Target, the bacterial transcriptional activator and DNA repair enzyme AdaA: MTEQEMWQAVLNNDAGYDGVFFYAVKTTGIYCRPSCKSKPPKKENICFFETSEQARKAGFRPCKRCRSDLIDYQPMKQIAEDVKCKIEKVYREQADLCQKLNEVGITGRRLADIFKDEYGMTPKAYADHLRLAEAKRLLKDTDKKVIDIAYSVGFGSLSAFYSFFKKEEKITPSEYRRESKTKKRTGDFRHE

Starting design, a 63-residue helical minibinder: NPRERGIISRLERAAMRALRRKYGDSPRRKRLVKRIARVKKRLPPKLFIRFLRNFIRQVREQQ

Backbone model:
């Protein structure tokens, strides 16, 4: 790569060149990855290196904002992935979702923003998706009482579960069960 | 270029071994494998070889 090509990659914050070269800022003594969100200095104040080791040997230290010494520095993605995995483990627990998510050490609003940026929905919306999917499975595949299903997917009352389910599916849990079993029987019978 | 394709294949295998040894079967390993694939599609072979060499070194050097 020419210096002009490397400079354009830096101006564009182009992560596609992360790990291909590094730029160092003579005035601050730091070296950065091309995708670093810090404002780049004037072109005359930077130099380029092929490796992190070359930059360190030349006396530069890694940027703390982009952690140019690390292979992967995606702290927001990692938080979102950890939250998603935690939701998958605990979505059946009633009040514990909020408590379990607070253990990540981030405010609920910031966490929702991070999760929404990565997955396009809030943590609560994701948990509700999992609850709905499991409720539908239990209604279709078992004879469990609707109240027992409601508690098993994390609702504190039958009335809360009915309101939630009807909002999402436009029919009651009992209607869903009936229709689900009727469609299965009708489909099997008609194709024989 | 067959020489470059041979070097790339060797470095890709080394990168996969280093990732599995360091991170096991983790979301971080899966994310880094996807990054290698994305960079491969974007960079010419010579720059992808440089990327892979730097990548392997950084994986091995991280605590």
């Amino acid at each position: 790569m020419t210096e002009q090509e490397m400079w354009q990659a830096v101006l564009n914050n182009d992560a596609g060149y992360d790990g291909v070269f590094f730029y160092a800022v003579k005035t601050t003594g730091i070296y950065c990855r091309p995708s670093c969100k810090s404002k780049p200095p004037k072109k005359e104040n930077i130099c380029f290196f092929e490796t992190s080791e070359q930059a360190r040997k030349a006396g530069f230290r890694p940027c703390k904002r982009c952690r140019s010494d690390l292979i992967d520095y995606q702290p927001m993605k990692q938080i979102a992935e950890d939250v998603k995995c935690k939701i998958e483990k605990v979505y059946r627990e009633q009040a514990d979702l909020c408590q379990k998510l607070n253990e990540v050490g981030i405010t609920g609003r910031r966490l929702a923003d991070i999760f929404k940026d990565e997955y396009g929905m809030t943590p609560k919306a994701y948990a509700d998706h999992l609850r709905l999917a499991e409720a539908k499975r239990l209604l279709k595949d078992t004879d469990k009482k609707v109240i027992d299903i409601a508690y098993s997917v994390g609702f504190g009352s039958l009335s809360a579960f009915y309101s939630f389910f009807k909002k999402e599916e436009k029919i009651t849990p009992s209607e869903y069960r009936r229709e689900s079993k009727t469609k299965k029987r009708t489909g099997d019978f008609r194709h024989e | 270029n067959p020489r470059e394709r041979g070097i790339i294949s060797r470095l890709e295998r080394a990168a996969m071994r280093a990732l599995r040894r360091k991170y096991g079967d983790s979301p971080r390993r899966k994310r880094l494998v996807k990054r290698i694939a994305r960079v491969k599609k974007r960079l010419p072979p010579k720059l992808f070889i440089r990327f892979l060499r730097n990548f392997i070194r950084q994986v091995r050097e991280q605590q």

The site on the target mixes acidic residues (Asp14, Asp18, Glu50, Asp72, Glu81) with hydrophobic ones (Val20, Phe22, Leu70, Ile71) and a few basic ones (Arg33, Arg56, Lys77), and much of it lies in loops. All structures and binding outcomes here are predictions from modelling, not measurements. Each trial mutates the baseline, meaning the best binder so far.

Q: Trial 1 makes Asn54→Ser in helix 3 of the starting design, which has no reliable placement on the target. How does it fare?

A: It ranks lower. The variant cannot be placed reliably either, so no contacts explain the result. The baseline stays.

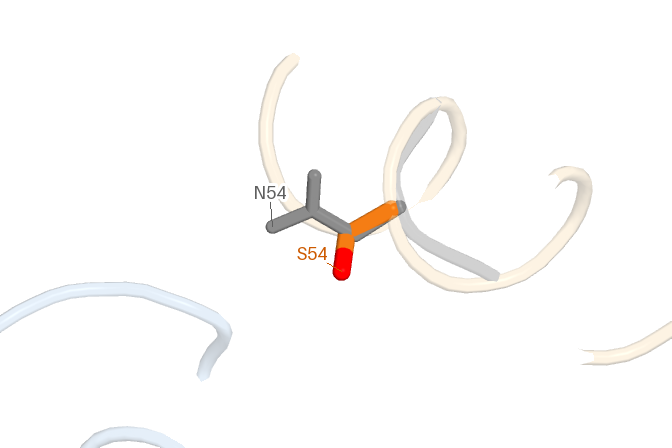
Asn54→Ser is overlaid with the old side chain gray and the new one orange; target residues, blue in close-ups, are too distant to appear. Each close-up shows one of several predicted models, with close polar atoms joined by dashes; a bond that most other predictions lack is treated as absent in the text.

Q: Trial 2 makes Gln58→Met in helix 3, again with no dependable contacts to go on. What happens?

A: Predicted binding is stronger, and Met58 joins the baseline. The binder now takes a defined position, with Met58 against target Phe22, Asp69, Leu70 and Ile71. A flexible nonpolar side chain probably suits this largely hydrophobic patch better than a polar amide.

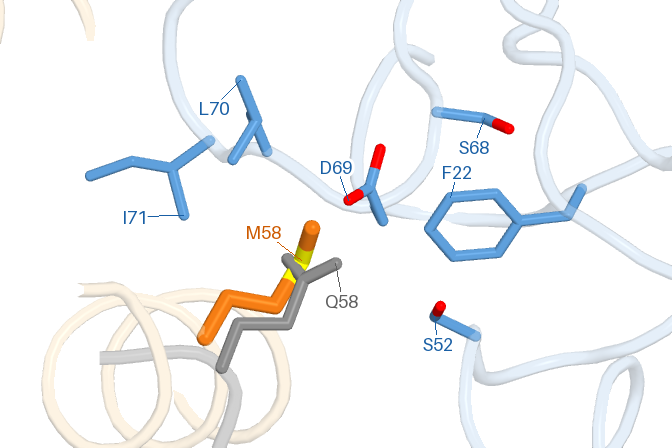
Gln58→Met is shown with target Phe22, Ser52, Ser68, Asp69, Leu70 and Ile71.

Q: Trial 3 repeats Asn54→Ser. In this baseline, Asn54 hydrogen-bonds to the target backbone at Gly19 and Glu50. What is the result?

A: A predicted loss, so Asn54 stays. The variant has no settled position. Serine can form hydrogen bonds but may be too short to bridge these stretches of backbone.

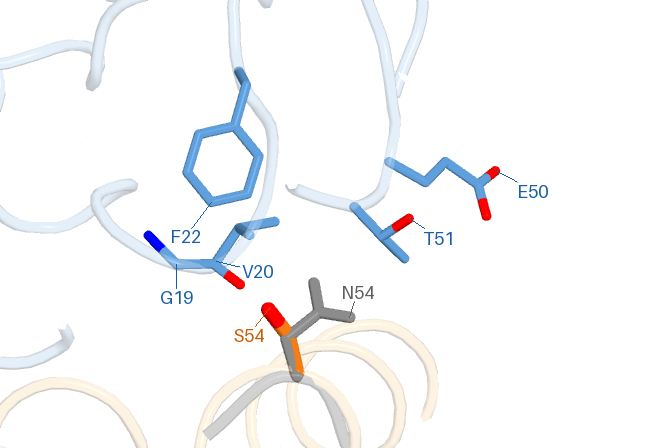
Asn54→Ser is overlaid on the baseline near target Gly19, Glu50 and Thr51.

Q: Trial 4 makes Arg35→Phe in helix 2. Arg35 hydrogen-bonds to the target backbone at Asp18 and Ile71 and lies near the like-charged target Arg33. How does the variant rank?

A: Far lower, and it is dropped. Its placement becomes uncertain. Phenylalanine's ring cannot donate hydrogen bonds, which likely outweighs any relief from charge repulsion.

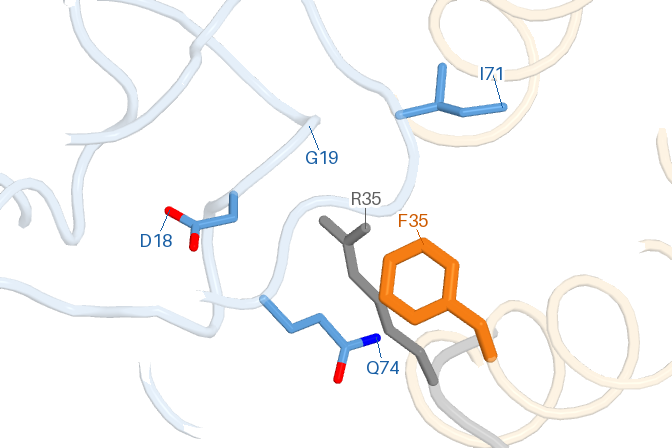
Arg35→Phe is shown with target Asp18, Gly19, Ile71 and Gln74.

Q: Trial 5 makes Val59→Ala in helix 3, where valine rests against target Ile71. What follows?

A: A large predicted gain, and Ala59 is carried forward with Met58. Alanine only grazes Ile71, so its own contact does not explain the gain. A smaller side chain may let neighbouring binder residues settle around Ile71, and alanine also favors helices more than valine does.

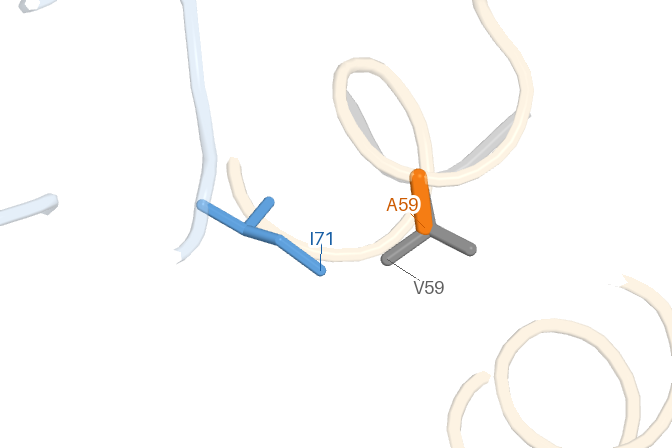
Val59→Ala appears beside target Ile71.

Q: Trial 6 makes Arg50→Trp in helix 3. The binder's Arg50 lies against the target's Glu50 and forms a salt bridge with it. What is the effect?

A: Predicted binding is far weaker, so Arg50 stays. No clear binding arrangement remains. The lost charge pair is a likely cause, and tryptophan's bulk may add to it.

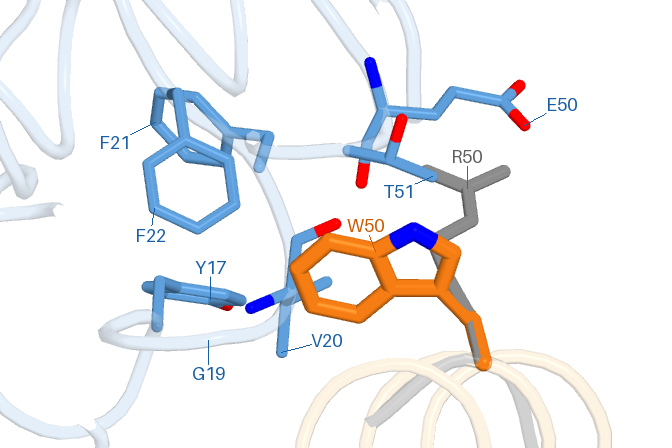
Arg50→Trp is overlaid on the baseline near target Tyr17, Val20, Phe22 and Glu50.

Q: Trial 7 makes Gln62→Glu in the binder's C-terminal loop, where glutamine has no lasting target contact. How does it compare?

A: It ranks about the same and is not kept. Glu62 touches target Leu70 but gains no charged partner, so the contact probably adds little.

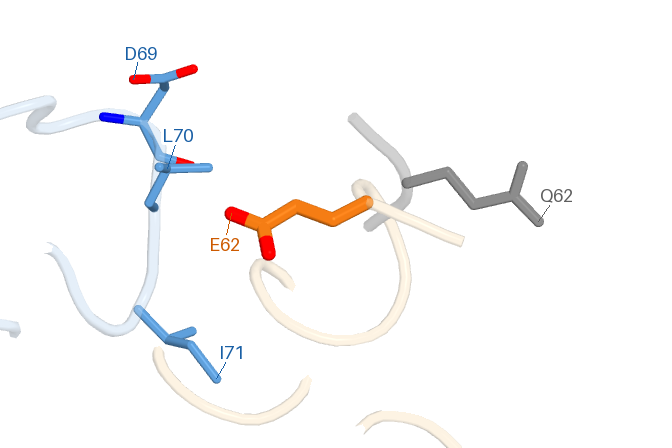
Gln62→Glu is shown with target Asp69, Leu70 and Ile71.

Q: Trial 8 makes Glu4→Asp in helix 1, at a position with no consistent target contact. What happens?

A: Predicted binding is essentially unchanged, and the baseline stands. Asp4 also stays off the target, so shortening this acidic side chain presumably leaves the interface alone.

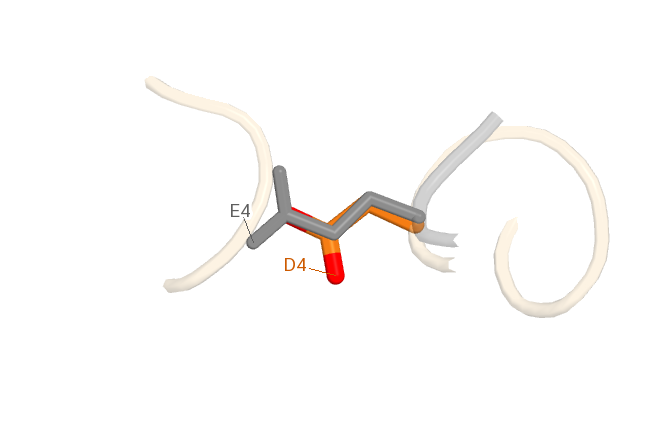
Glu4→Asp appears with no target residue near enough to draw.

Q: Trial 9 makes Phe51→Gly in helix 3, where the ring lies against target Gly19 and Val20. How does it fare?

A: It ranks far lower, and Phe51 is retained. The binder can no longer be placed with confidence. Glycine removes the nonpolar surface covering this target loop and may also loosen the helix.

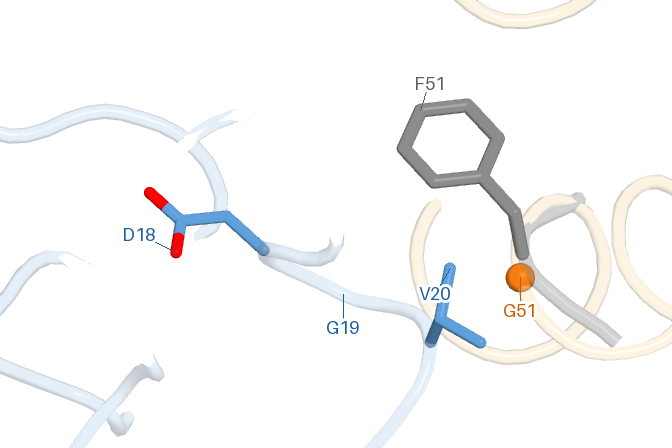
Phe51→Gly is overlaid on the baseline near target Asp18, Gly19 and Val20.

Q: Trial 10 makes Arg50→Leu, replacing the salt-bridge partner of target Glu50. What is the outcome?

A: A large predicted loss, leaving the baseline as it is. The variant lacks a dependable position. Leucine and tryptophan differ in size and shape but are both uncharged, which points to the missing salt bridge as the shared cause.

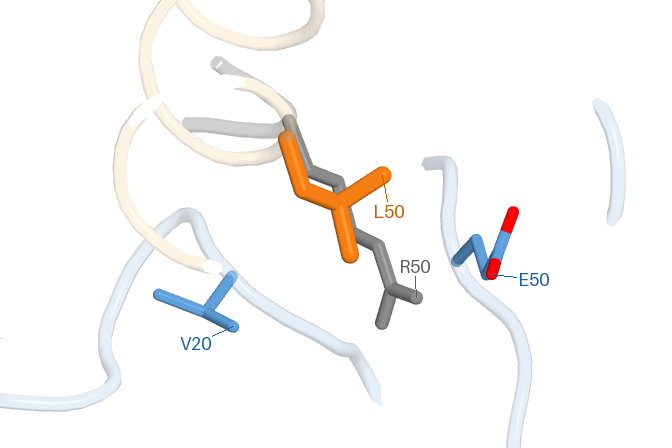
Arg50→Leu is shown with target Val20 and Glu50.

Q: Trial 11 repeats Arg35→Phe, now with Ala59 present. Here Arg35 hydrogen-bonds to the backbone of target Asp18. What results?

A: Predicted binding is far weaker, and Arg35 stays. This time the variant can be placed, with Phe35 against target Gln74 and Pro75. Along helix 2, Pro27 loses its contact with target Glu81, while Arg28 loses its hydrogen bond and Arg31 its salt bridge to target Asp72. Arg31 gains a hydrogen bond to the backbone of target Val104. The helix seems to shift away from its acidic partners, at a cost the new contacts do not repay.

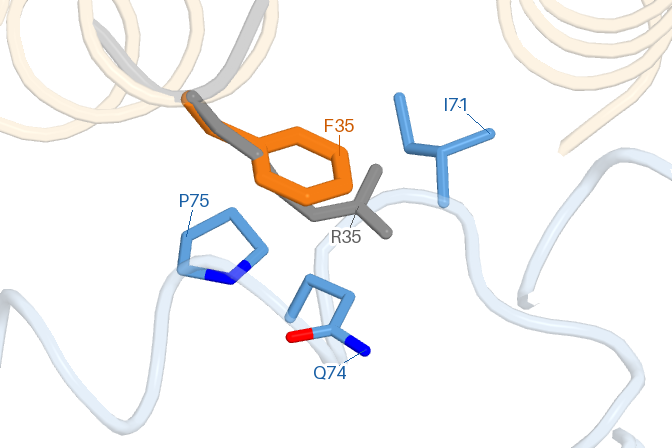
Arg35→Phe, with the baseline overlaid on the variant, appears near target Ile71, Gln74 and Pro75.

Q: Trial 12 makes Arg42→Asp in helix 2. Arg42 forms a salt bridge with target Asp14 and touches target Gly16. How does the variant rank?

A: Far lower, so it is discarded. Its position on the target is unresolved. Reversing the charge probably turns attraction to Asp14 into repulsion.

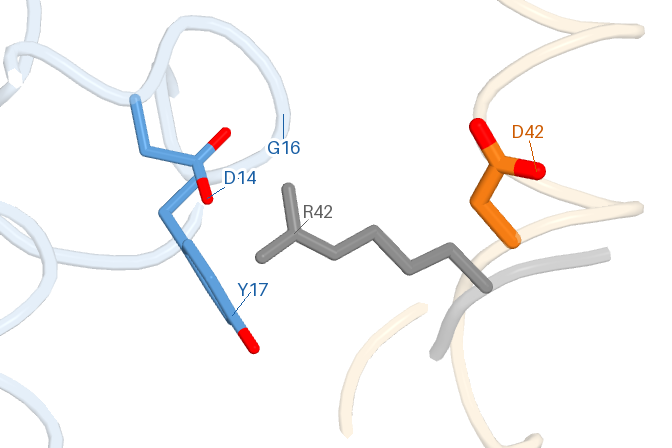
Arg42→Asp is shown with target Asp14, Gly16 and Tyr17.

Q: Trial 13 makes Asn54→Tyr. Asn54 hydrogen-bonds to the target backbone at Gly19 and Glu50 and now touches Thr51 too. What happens?

A: The predicted loss is large, and Asn54 remains. No reliable complex emerges. With serine apparently too short and tyrosine probably too bulky, this position seems to favor the size and bonding pattern of asparagine.

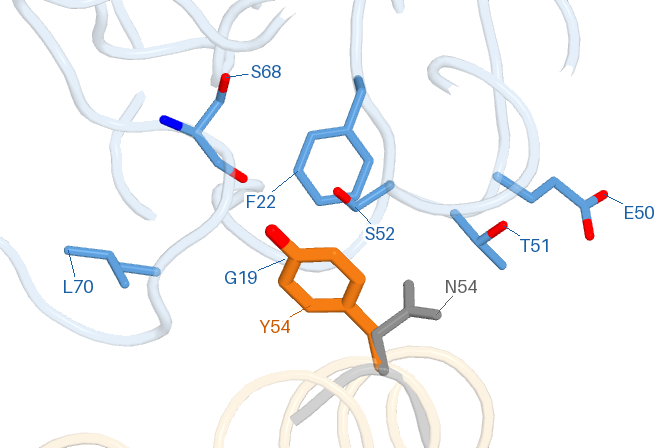
Asn54→Tyr is overlaid on the baseline near target Gly19, Phe22, Glu50 and Thr51.

Q: Trial 14 makes Ala59→Tyr, where alanine lightly brushes target Ile71. What is the effect?

A: Predicted binding is weaker, so Ala59 is kept. Tyr59 also makes only glancing contact with Ile71, and Tyr23 of binder helix 1 loses its packing against that residue. Together with valine's result, this suggests that bulk at position 59 crowds its neighbours.

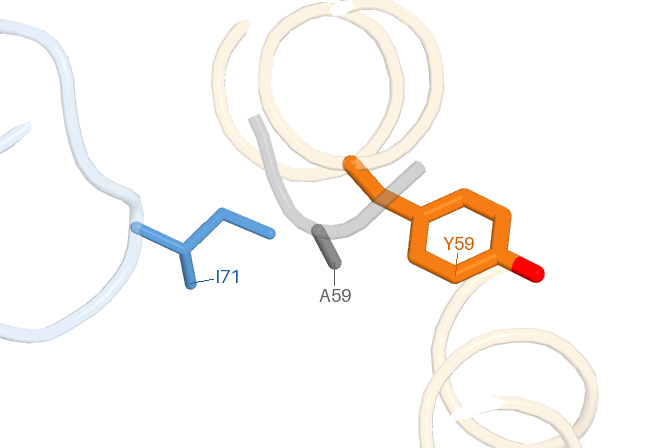
Ala59→Tyr appears beside target Ile71.

Q: Trial 15 makes Glu61→Gly near the end of helix 3, where glutamate forms a salt bridge with target Arg56. How does it compare?

A: It ranks far lower and is set aside. Gly61 has no persistent target contact. The lost salt bridge is the likely reason, perhaps along with fraying of the helix end.

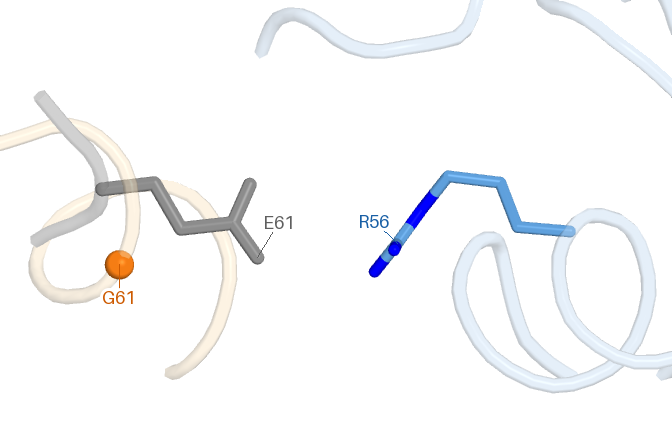
Glu61→Gly appears beside target Arg56.

Q: Trial 16 makes Ala18→Leu in helix 1, where alanine has no lasting target contact. What is the result?

A: A predicted gain, and Leu18 enters the baseline. Leucine stays off the target too, so contacts do not explain the result. It might improve packing within the binder.

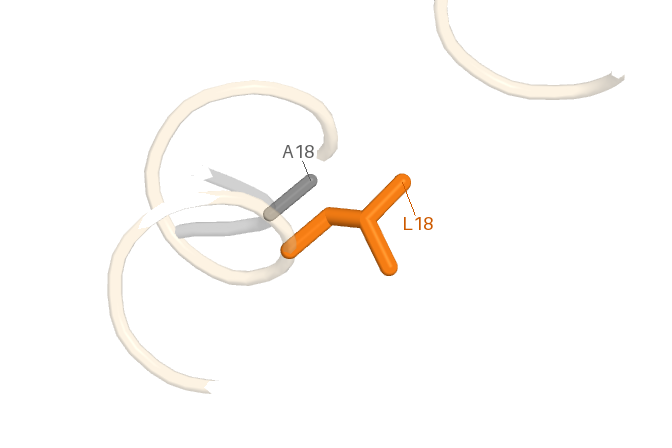
Ala18→Leu appears with no target residue near enough to draw.

The best design overall carries Ala18→Leu, Gln58→Met and Val59→Ala. It ranks far higher than the start and has a confidently predicted interface.

Final design: NPRERGIISRLERAAMRLLRRKYGDSPRRKRLVKRIARVKKRLPPKLFIRFLRNFIRMAREQQ

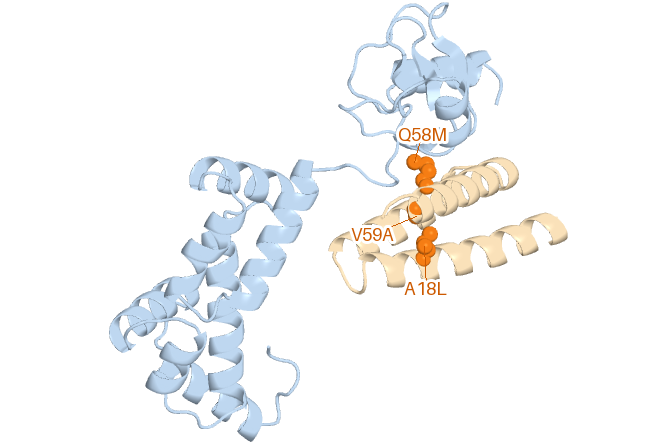
The final complex shows the target in pale blue and the binder in pale orange, with Leu18, Met58 and Ala59 as orange spheres.

Against this target, the predictions favor a hydrophobic center supplied mostly by helix 3. Binder Met58 offers a flexible nonpolar side chain to target Phe22, Leu70 and Ile71, while binder Phe51 covers target Gly19 and Val20. Binder Tyr23, Phe55 and Ala59 gather around target Ile71, with a small residue preferred at 59.

Around that center, the predictions favor matched charges and hydrogen bonds to exposed backbone. Binder Arg42, Arg50 and Glu61 pair with target Asp14, Glu50 and Arg56, respectively, and binder Arg35 and Asn54 bond to the target's main chain. Binder Arg28 and Arg31 pair with target Asp72, though no trial tests them directly.

The changes to avoid, by these predictions, are hydrophobic replacements for Arg35 or Arg50, an acidic residue at 42, serine or tyrosine at 54, bulk at 59, and glycine at 51 or 61.